Student: The target is an HTH arsR-type domain-containing protein: MTARRDVFQAIADPTRRAMIGLLASRTMTVSDIADNFYMSQPAISKHMRILTECGLVVMVKHGREKRCQANLGALEEVTKWAGEHLAFWNNRLDTLEDLLNNEQ

The starting antibody Fv is: VH: QVQLVQSGAEVKKPGASVKVSCKGSGYTFKKALMHWVRQAPGQRLEWIGEINPSQLIEKYNQKFKGRVTLTVDISASTAYMELSSLRSEDTAVYYCARRKKEKDTDELDVIWGQGTLVTVSS VL: DVVMTQSPLSLPVTPGEPASISCRSSQSLEDSLGNKLLNWYLQKPGQSPQLLIYGASNRASGVPDRFSGSGSGTDFTLKISRVEAEDVGVYYCMQIPPTPSTFGQGTKVEIK

A model of the two together, with the target as the first chain:
Amino acid sequence: MTARRDVFQAIADPTRRAMIGLLASRTMTVSDIADNFYMSQPAISKHMRILTECGLVVMVKHGREKRCQANLGALEEVTKWAGEHLAFWNNRLDTLEDLLNNEQ
Amino acid sequence: QVQLVQSGAEVKKPGASVKVSCKGSGYTFKKALMHWVRQAPGQRLEWIGEINPSQLIEKYNQKFKGRVTLTVDISASTAYMELSSLRSEDTAVYYCARRKKEKDTDELDVIWGQGTLVTVSS
Amino acid sequence: DVVMTQSPLSLPVTPGEPASISCRSSQSLEDSLGNKLLNWYLQKPGQSPQLLIYGASNRASGVPDRFSGSGSGTDFTLKISRVEAEDVGVYYCMQIPPTPSTFGQGTKVEIK
């Protein structure tokens, strides 16, 4: 069994980020998603497979069709990483602010 | 037959607003994005923004942020672009455009409206 | 924004001879799967733009075989193998995703 795809790699591609944006508040078929791009449905399907392999998208049955649904909880790894680095920079700025405020 | 038919030419004074319409026919209007593009005289084509009629998601070129509003009337199969605080530099032909997919292939085409000349002059 | 640069900006041609138009982007237009995010349009005099080539190399419906597109990364080319009188107009390259989309300056092809 192959390892699950890296979420950072999955979101590095601007097409895949745009696809996640479409799915953030709705479900769509691959055909519906492809209608929002200048590329073919097979090309969109390849991008979709990467998103499903990393867990950012799940396929949900709706009648006889499958719809793509975002699993944005899979982005927690990314937000944790970004949050750690932002917290580091904010702490340095807060320290400077404290020094400035202690001057009379 | 897929068609995009735009409203007629307009003459406006600086500071006014203009609202250009784009009526689609021969397809399911709400299922595809509508793009807006303009072309000033002698200049390149310039992307203005896009709207998804079914999700009402709008994206704008930052150059026009705050002055452009894209809307749709799904029941009339019509998209609108409103540009406010007009300047002489806004004199251009404004186009709507959308993707057209061939039914039994993965071939792609893009369908453009006929263009709407907007002239801004004192 | 991605900057699109075309050359030449003016291209007088003799009917029946080939023409070649270059388009260069400030960023790679290949996505991580090798899809090429570039279209070519022709705007004939007094008309709306029409799609010629999508995905750098695929002819749109009804476009004659004399038109071909190629390229990768940041360098793309549109070729007309034998220019005909109906081919006059301004040719634009356009990048698609990321938003906003951007166009090259245009290349005016005319019969000399």
């Amino acid at each position: 069994m192959t390892a699950r795809r890296d979420v950072f790699q999955a979101i590095a591609d601007p097409t895949r980020r745009a696809m996640i944006g479409l799915l953030a508040s709705r479900t769509m078929t691959v055909s519906d998603i492809a209608d929002n791009f200048y590329m073919s449905q097979p090309a969109i399907s390849k991008h979709m497979r990467i998103l499903t392999e990393c867990g950012l998208v799940v396929m949900v049955k709706h009648g006889r069709e499958k719809r793509c649904q975002a699993n944005l909880g899979a982005l927690e790894e990314v937000t944790k990483w970004a949050g750690e680095h932002l917290a580091f920079w904010n702490n340095r700025l807060d320290t400077l602010e404290d020094l400035l405020n202690n001057e009379q | 037959q897929v068609q995009l038919v735009q409203s007629g030419a307009e003459v406006k004074k600086p500071g006014a607003s203009v609202k250009v319409s784009c009526k689609g026919s021969g397809y399911t209007f709400k299922k595809a994005l509508m793009h807006w593009v303009r072309q000033a005289p002698g200049q390149r084509l310039e992307w203005i923004g896009e709207i998804n009629p079914s999700q009402l998601i709008e994206k704008y070129n930052q150059k026009f942020k705050g002055r452009v509003t894209l809307t749709v009337d799904i029941s009339a199969s019509t998209a609108y672009m409103e540009l406010s605080s007009l300047r002489s530099e806004d004199t251009a032909v404004y186009y709507c455009a959308r993707r057209k997919k061939e039914k039994d292939t993965d071939e792609l085409d893009v369908i453009w409206g006929q263009g709407t000349l907007v002239t801004v002059s004192s | 924004d991605v900057v699109m640069t075309q050359s030449p900006l003016s291209l007088p041609v003799t009917p029946g001879e080939p023409a070649s138009i270059s388009c260069r982007s400030s960023q790679s237009l290949e996505d991580s799967l090798g899809n090429k995010l570039l279209n070519w349009y022709l705007q004939k005099p007094g008309q709306s733009p029409q799609l010629l080539i999508y995905g750098a190399s695929n002819r749109a419906s009804g476009v004659p075989d004399r038109f071909s597109g190629s390229g990768s990364g940041t360098d793309f080319t549109l070729k007309i193998s034998r220019v005909e009188a109906e081919d006059v107009g301004v040719y634009y390259c356009m990048q698609i995703p990321p938003t906003p989309s951007t166009f090259g300056q245009g290349t005016k092809v005319e019969i000399k």

Tutor: Every structure and outcome here is predicted, and none is measured.

Student: Do H:V110K and L:S32Q, numbered sequentially along the heavy (H:) and light (L:) chains, make this binder stickier?

Tutor: No, far less sticky, by prediction. In the start, H:V110 rests against target Y38, and L:S32 hydrogen-bonds to target D13 and R16. The variant has no reliably modelled pose, and neither mutation can be blamed alone.

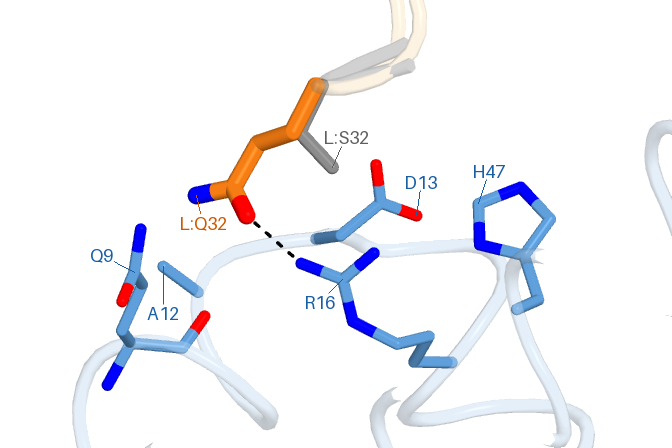
L:S32Q is shown with the old side chain gray, the new one orange, and target Q9, A12, D13, R16 and H47 blue. In every panel, a dashed line is a polar contact in that particular model; some don't hold up in repeat predictions, and the text doesn't count them.

Student: What's H:H35V likely to do to binding?

Tutor: It is predicted to enhance it, so this variant becomes the incumbent, the design that mutations build on. Both histidine and valine only graze target Y38. Elsewhere, H:Q55 gains a hydrogen bond to target D32's backbone, while H:L33 leaves target N36. The smaller side chain may help indirectly, by letting its neighbours settle.

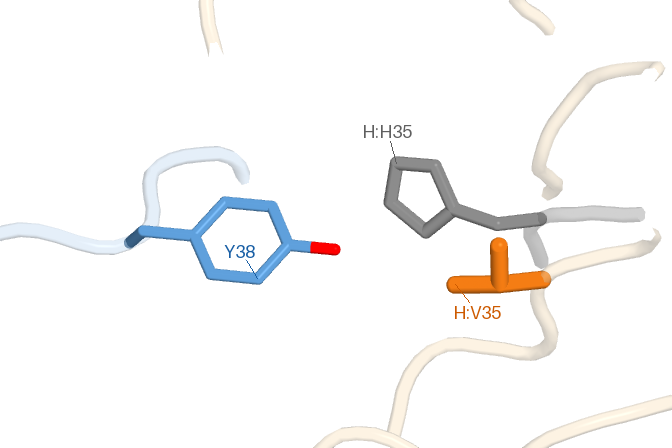
H:H35V is shown beside target Y38.

Student: Does the H:V35N variant hold on more tightly?

Tutor: Seemingly not; its modelled grip stays similar, so valine remains. Asparagine also just brushes target Y38, suggesting that compactness matters more here than polarity.

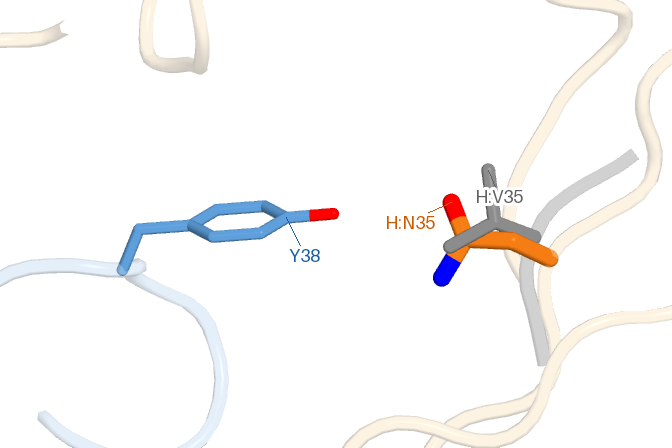
H:V35N is shown beside target Y38.

Student: Does the L:L33D variant bind less or more avidly than the incumbent?

Tutor: Far less avidly, as computed. Leucine lies against target K46, H47 and I50, along a helix. Aspartate makes a salt bridge to that lysine and a hydrogen bond to the histidine, but loses the isoleucine, while H:Q55 and H:K101 lose hydrogen bonds to the target's backbone. New polar bonds apparently cannot repay the lost hydrophobic packing.

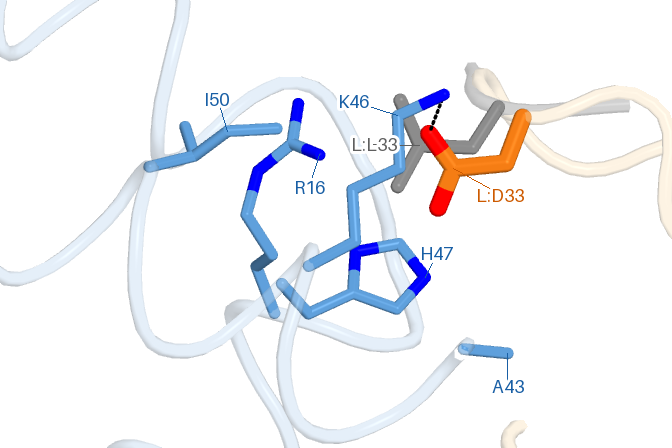
L:L33D is shown with target K46, H47 and I50.

Student: Do H:D106H and L:D31Y make it stickier?

Tutor: No, the prediction is far less sticky. In the incumbent, H:D106 touches target S40 and hydrogen-bonds to target Q41's backbone, while L:D31 hydrogen-bonds to target H47. Bulky rings might crowd either site, but no trustworthy pose emerges to explain the result.

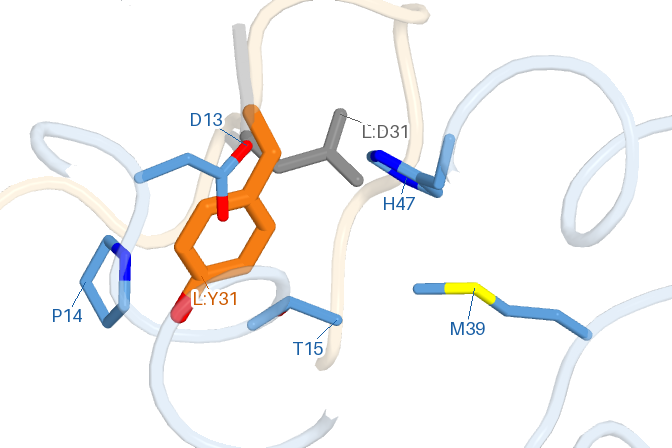
L:D31Y is shown with target D13, T15 and H47.

Student: What's L:S32V likely to do to binding?

Tutor: Diminish it greatly, according to the prediction. Serine hydrogen-bonds to target D13 and R16, whereas valine meets target S45 in a different binding pose. Valine is branched and has no hydroxyl, so it probably suits that polar site poorly.

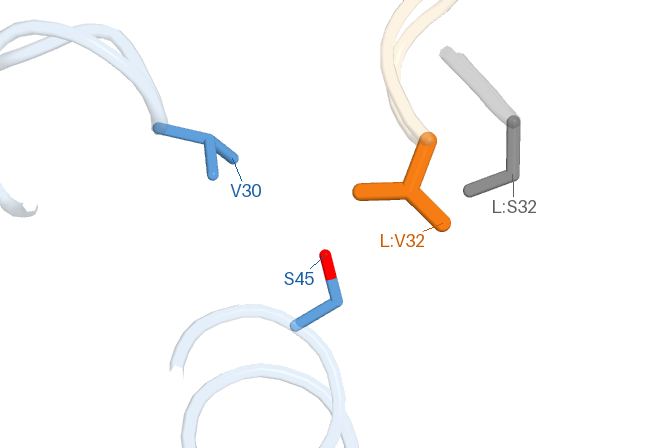
L:S32V is shown near target V30 and S45, with the old binder laid onto the new pose.

Student: Does the L:D31G variant hold on more tightly?

Tutor: Seemingly not; its predicted grip loosens. Glycine removes a negative charge close to target D13, but also the hydrogen bond and packing with target H47. Heavy-chain contacts rearrange too, with H:K103 gaining a bond to the target's backbone and H:K101 losing such bonds. The histidine contact may be worth more than relief from repulsion.

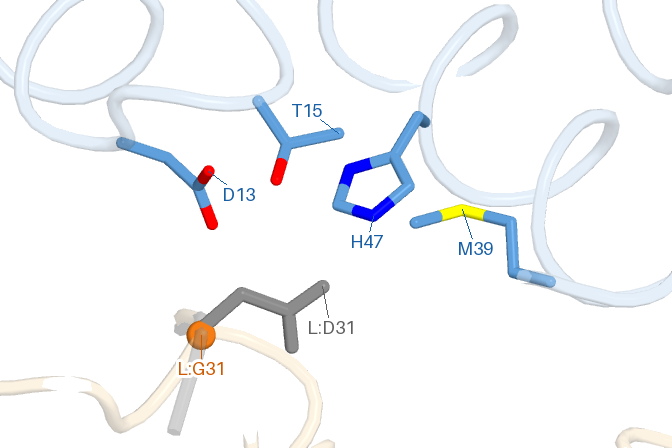
L:D31G is shown with target D13, T15, M39 and H47.

Student: Does the H:V35K variant bind less or more avidly?

Tutor: Less avidly, in the model. Lysine presses against target Y38, which valine hardly reaches, but the pose shifts. H:R99 leaves that ring for new backbone bonds, and H:Q55 loses its bond to target D32. This again suggests that the position prefers something compact.

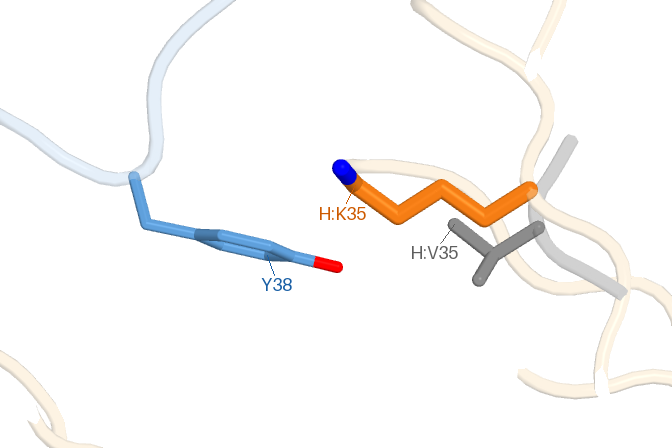
H:V35K is shown beside target Y38.

Student: Do H:R99Y and L:L33N make it stickier?

Tutor: No, it is computed to be much less sticky. H:Y99 keeps arginine's contact with target Y38 but lacks its hydrogen bond to target D35's backbone. L:N33 keeps target K46 and H47, adding a hydrogen bond to the latter, but loses target I50. That echoes L:L33D, though the paired mutations leave the cause uncertain.

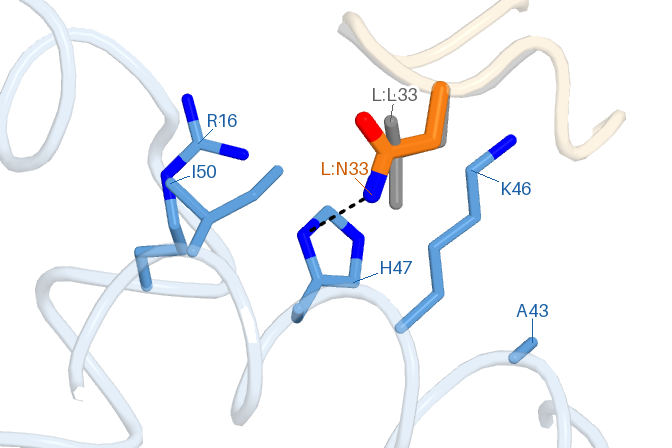
L:L33N is shown with target K46, H47 and I50.

Student: What are H:Q55R and L:L33I likely to do?

Tutor: Sharply diminish predicted binding. In the incumbent, H:Q55 hydrogen-bonds to target N36 and the backbone of target D32, while L:L33 covers target K46, H47 and I50. Arginine is longer and charged, and isoleucine branches nearer the backbone. Either might fit badly, but there is no dependable pose to judge from.

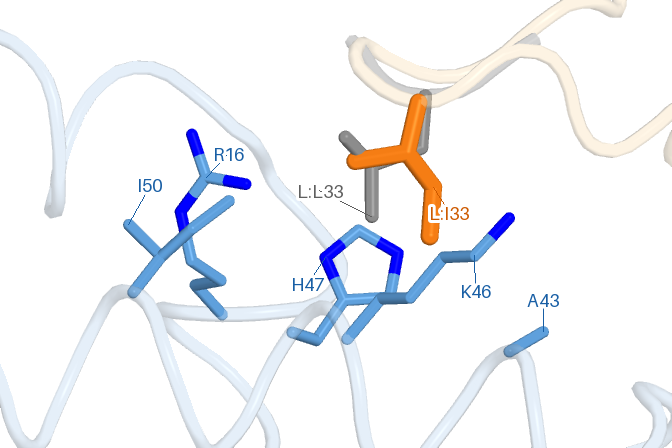
L:L33I is shown with target K46, H47 and I50.

Student: Does the L:S32G variant hold on more tightly?

Tutor: Seemingly not; its computed grip loosens. Glycine keeps the backbone hydrogen bond to target D13, but loses serine's side-chain bonds to target D13 and R16. New light-chain contacts with target P14 and Y38 do not appear to compensate. As with valine, the missing hydroxyl is a plausible cause.

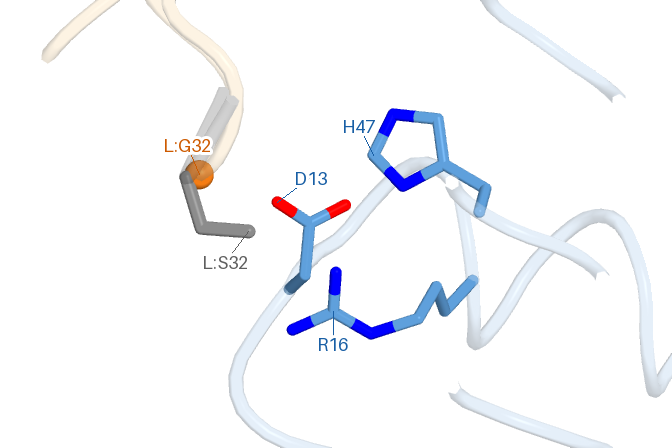
L:S32G is shown with target D13, R16 and H47.

Student: With H:D106G and L:P97L, does it bind less or more avidly?

Tutor: More avidly, by prediction, and both mutations enter the incumbent. L:L97 nestles against target A18 and F37, where proline has no steady contact. H:G106 gives up aspartate's bond to target Q41, but H:K103 now pairs with that residue backbone to backbone. Added hydrophobic contact, a more flexible loop, or both could be responsible.

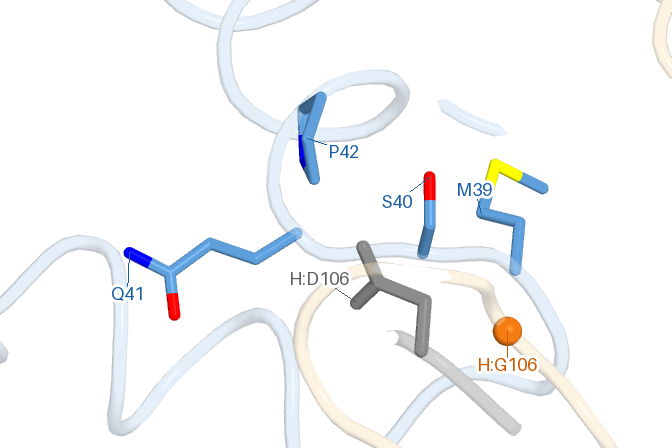
H:D106G is shown with target M39, S40, Q41 and P42.

Student: Does H:S54K make it stickier?

Tutor: No, about equally sticky in the model, so serine stays. Serine makes no lasting contact, and lysine only skims target D32. An opposite charge nearby seems to offer little without a settled salt bridge.

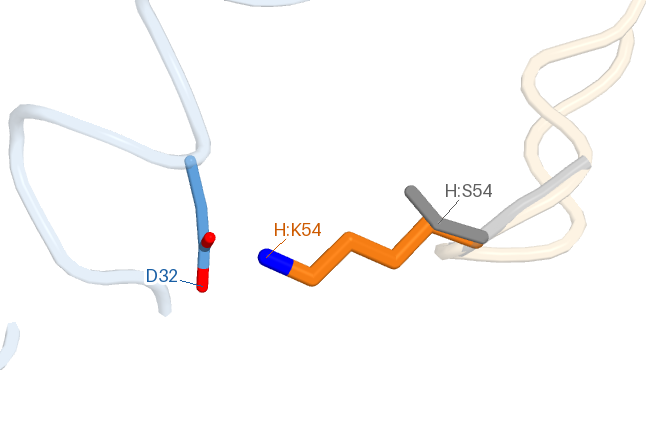
H:S54K is shown beside target D32.

Student: What are H:R99Q and L:L37F likely to do?

Tutor: Likely nothing to predicted binding, so neither is kept. Glutamine loses arginine's hydrogen bonds to target Y38 and the backbone of target N36. L:F37 sits against target P14 and Y38, where leucine makes only glancing contacts, while L:L33 slips off target I50. The gains and losses may cancel.

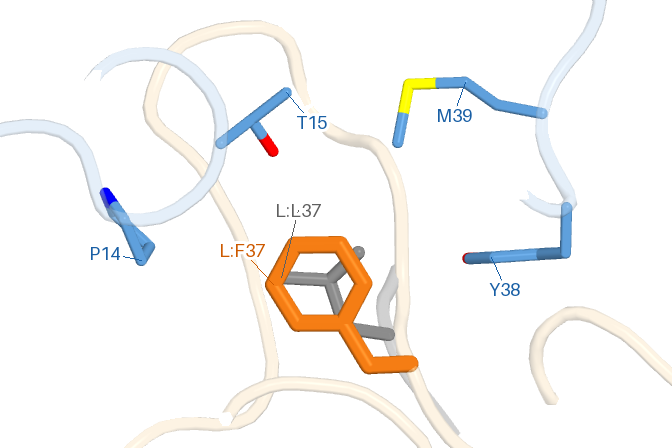
L:L37F is shown with target P14, T15, Y38 and M39.

Student: Does the variant with H:R99F and L:P98Y hold on more tightly?

Tutor: Seemingly yes; its predicted grip tightens, making it the incumbent. H:F99 gives up arginine's hydrogen bonds but stays against target Y38, which gains packing from H:L33 and L:L37 and a hydrogen bond from H:E50. L:Y98 rests on target P14, which proline scarcely reaches. Aromatic packing may outweigh the contacts lost by H:L108 and L:L97, though neither mutation earns the credit alone.

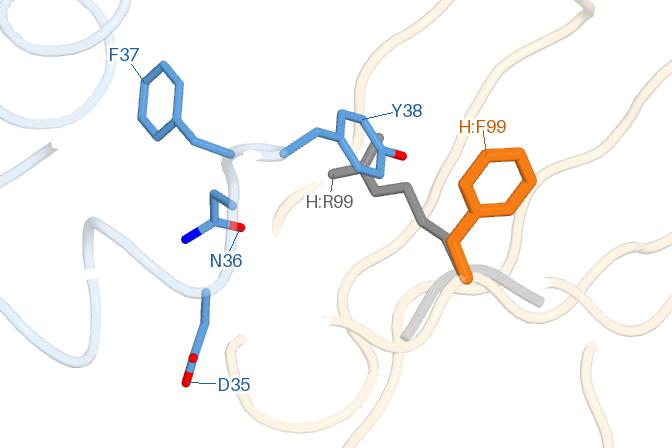
H:R99F is shown with target D35, N36, F37 and Y38.

Student: Which design is best overall?

Tutor: That variant, which carries H:H35V, H:R99F, H:D106G, L:P97L and L:P98Y and is predicted to bind far better than the start: VH: QVQLVQSGAEVKKPGASVKVSCKGSGYTFKKALMVWVRQAPGQRLEWIGEINPSQLIEKYNQKFKGRVTLTVDISASTAYMELSSLRSEDTAVYYCARFKKEKDTGELDVIWGQGTLVTVSS VL: DVVMTQSPLSLPVTPGEPASISCRSSQSLEDSLGNKLLNWYLQKPGQSPQLLIYGASNRASGVPDRFSGSGSGTDFTLKISRVEAEDVGVYYCMQILYTPSTFGQGTKVEIK

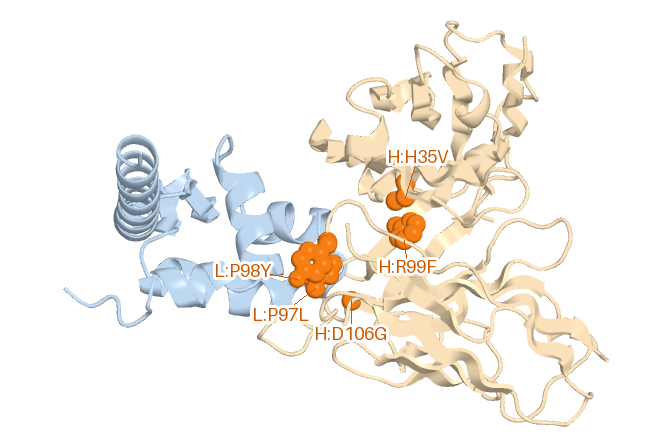
The final complex is shown with the target pale blue, the binder pale orange, and side chains that differ from the start as orange spheres.

Student: What does this target want from a binder?

Tutor: The predictions favor a closely fitted first light-chain loop: aspartate at L:31 bonding to target H47, serine at L:32 bonding to target D13 and R16, and leucine at L:33 reaching target I50. They also favor hydrophobic or aromatic side chains around target Y38 and P14, including H:F99, L:L97 and L:Y98, along with glycine at H:106, although those mutations are only assessed in pairs. H:Q55, H:K101 and H:K103 supply hydrogen bonds to the target's backbone, and H:35 does best with a compact side chain such as valine or asparagine.

They disfavor glycine at L:31, losing the hydroxyl at L:32, aspartate and possibly other polar residues at L:33, and a long lysine at H:35.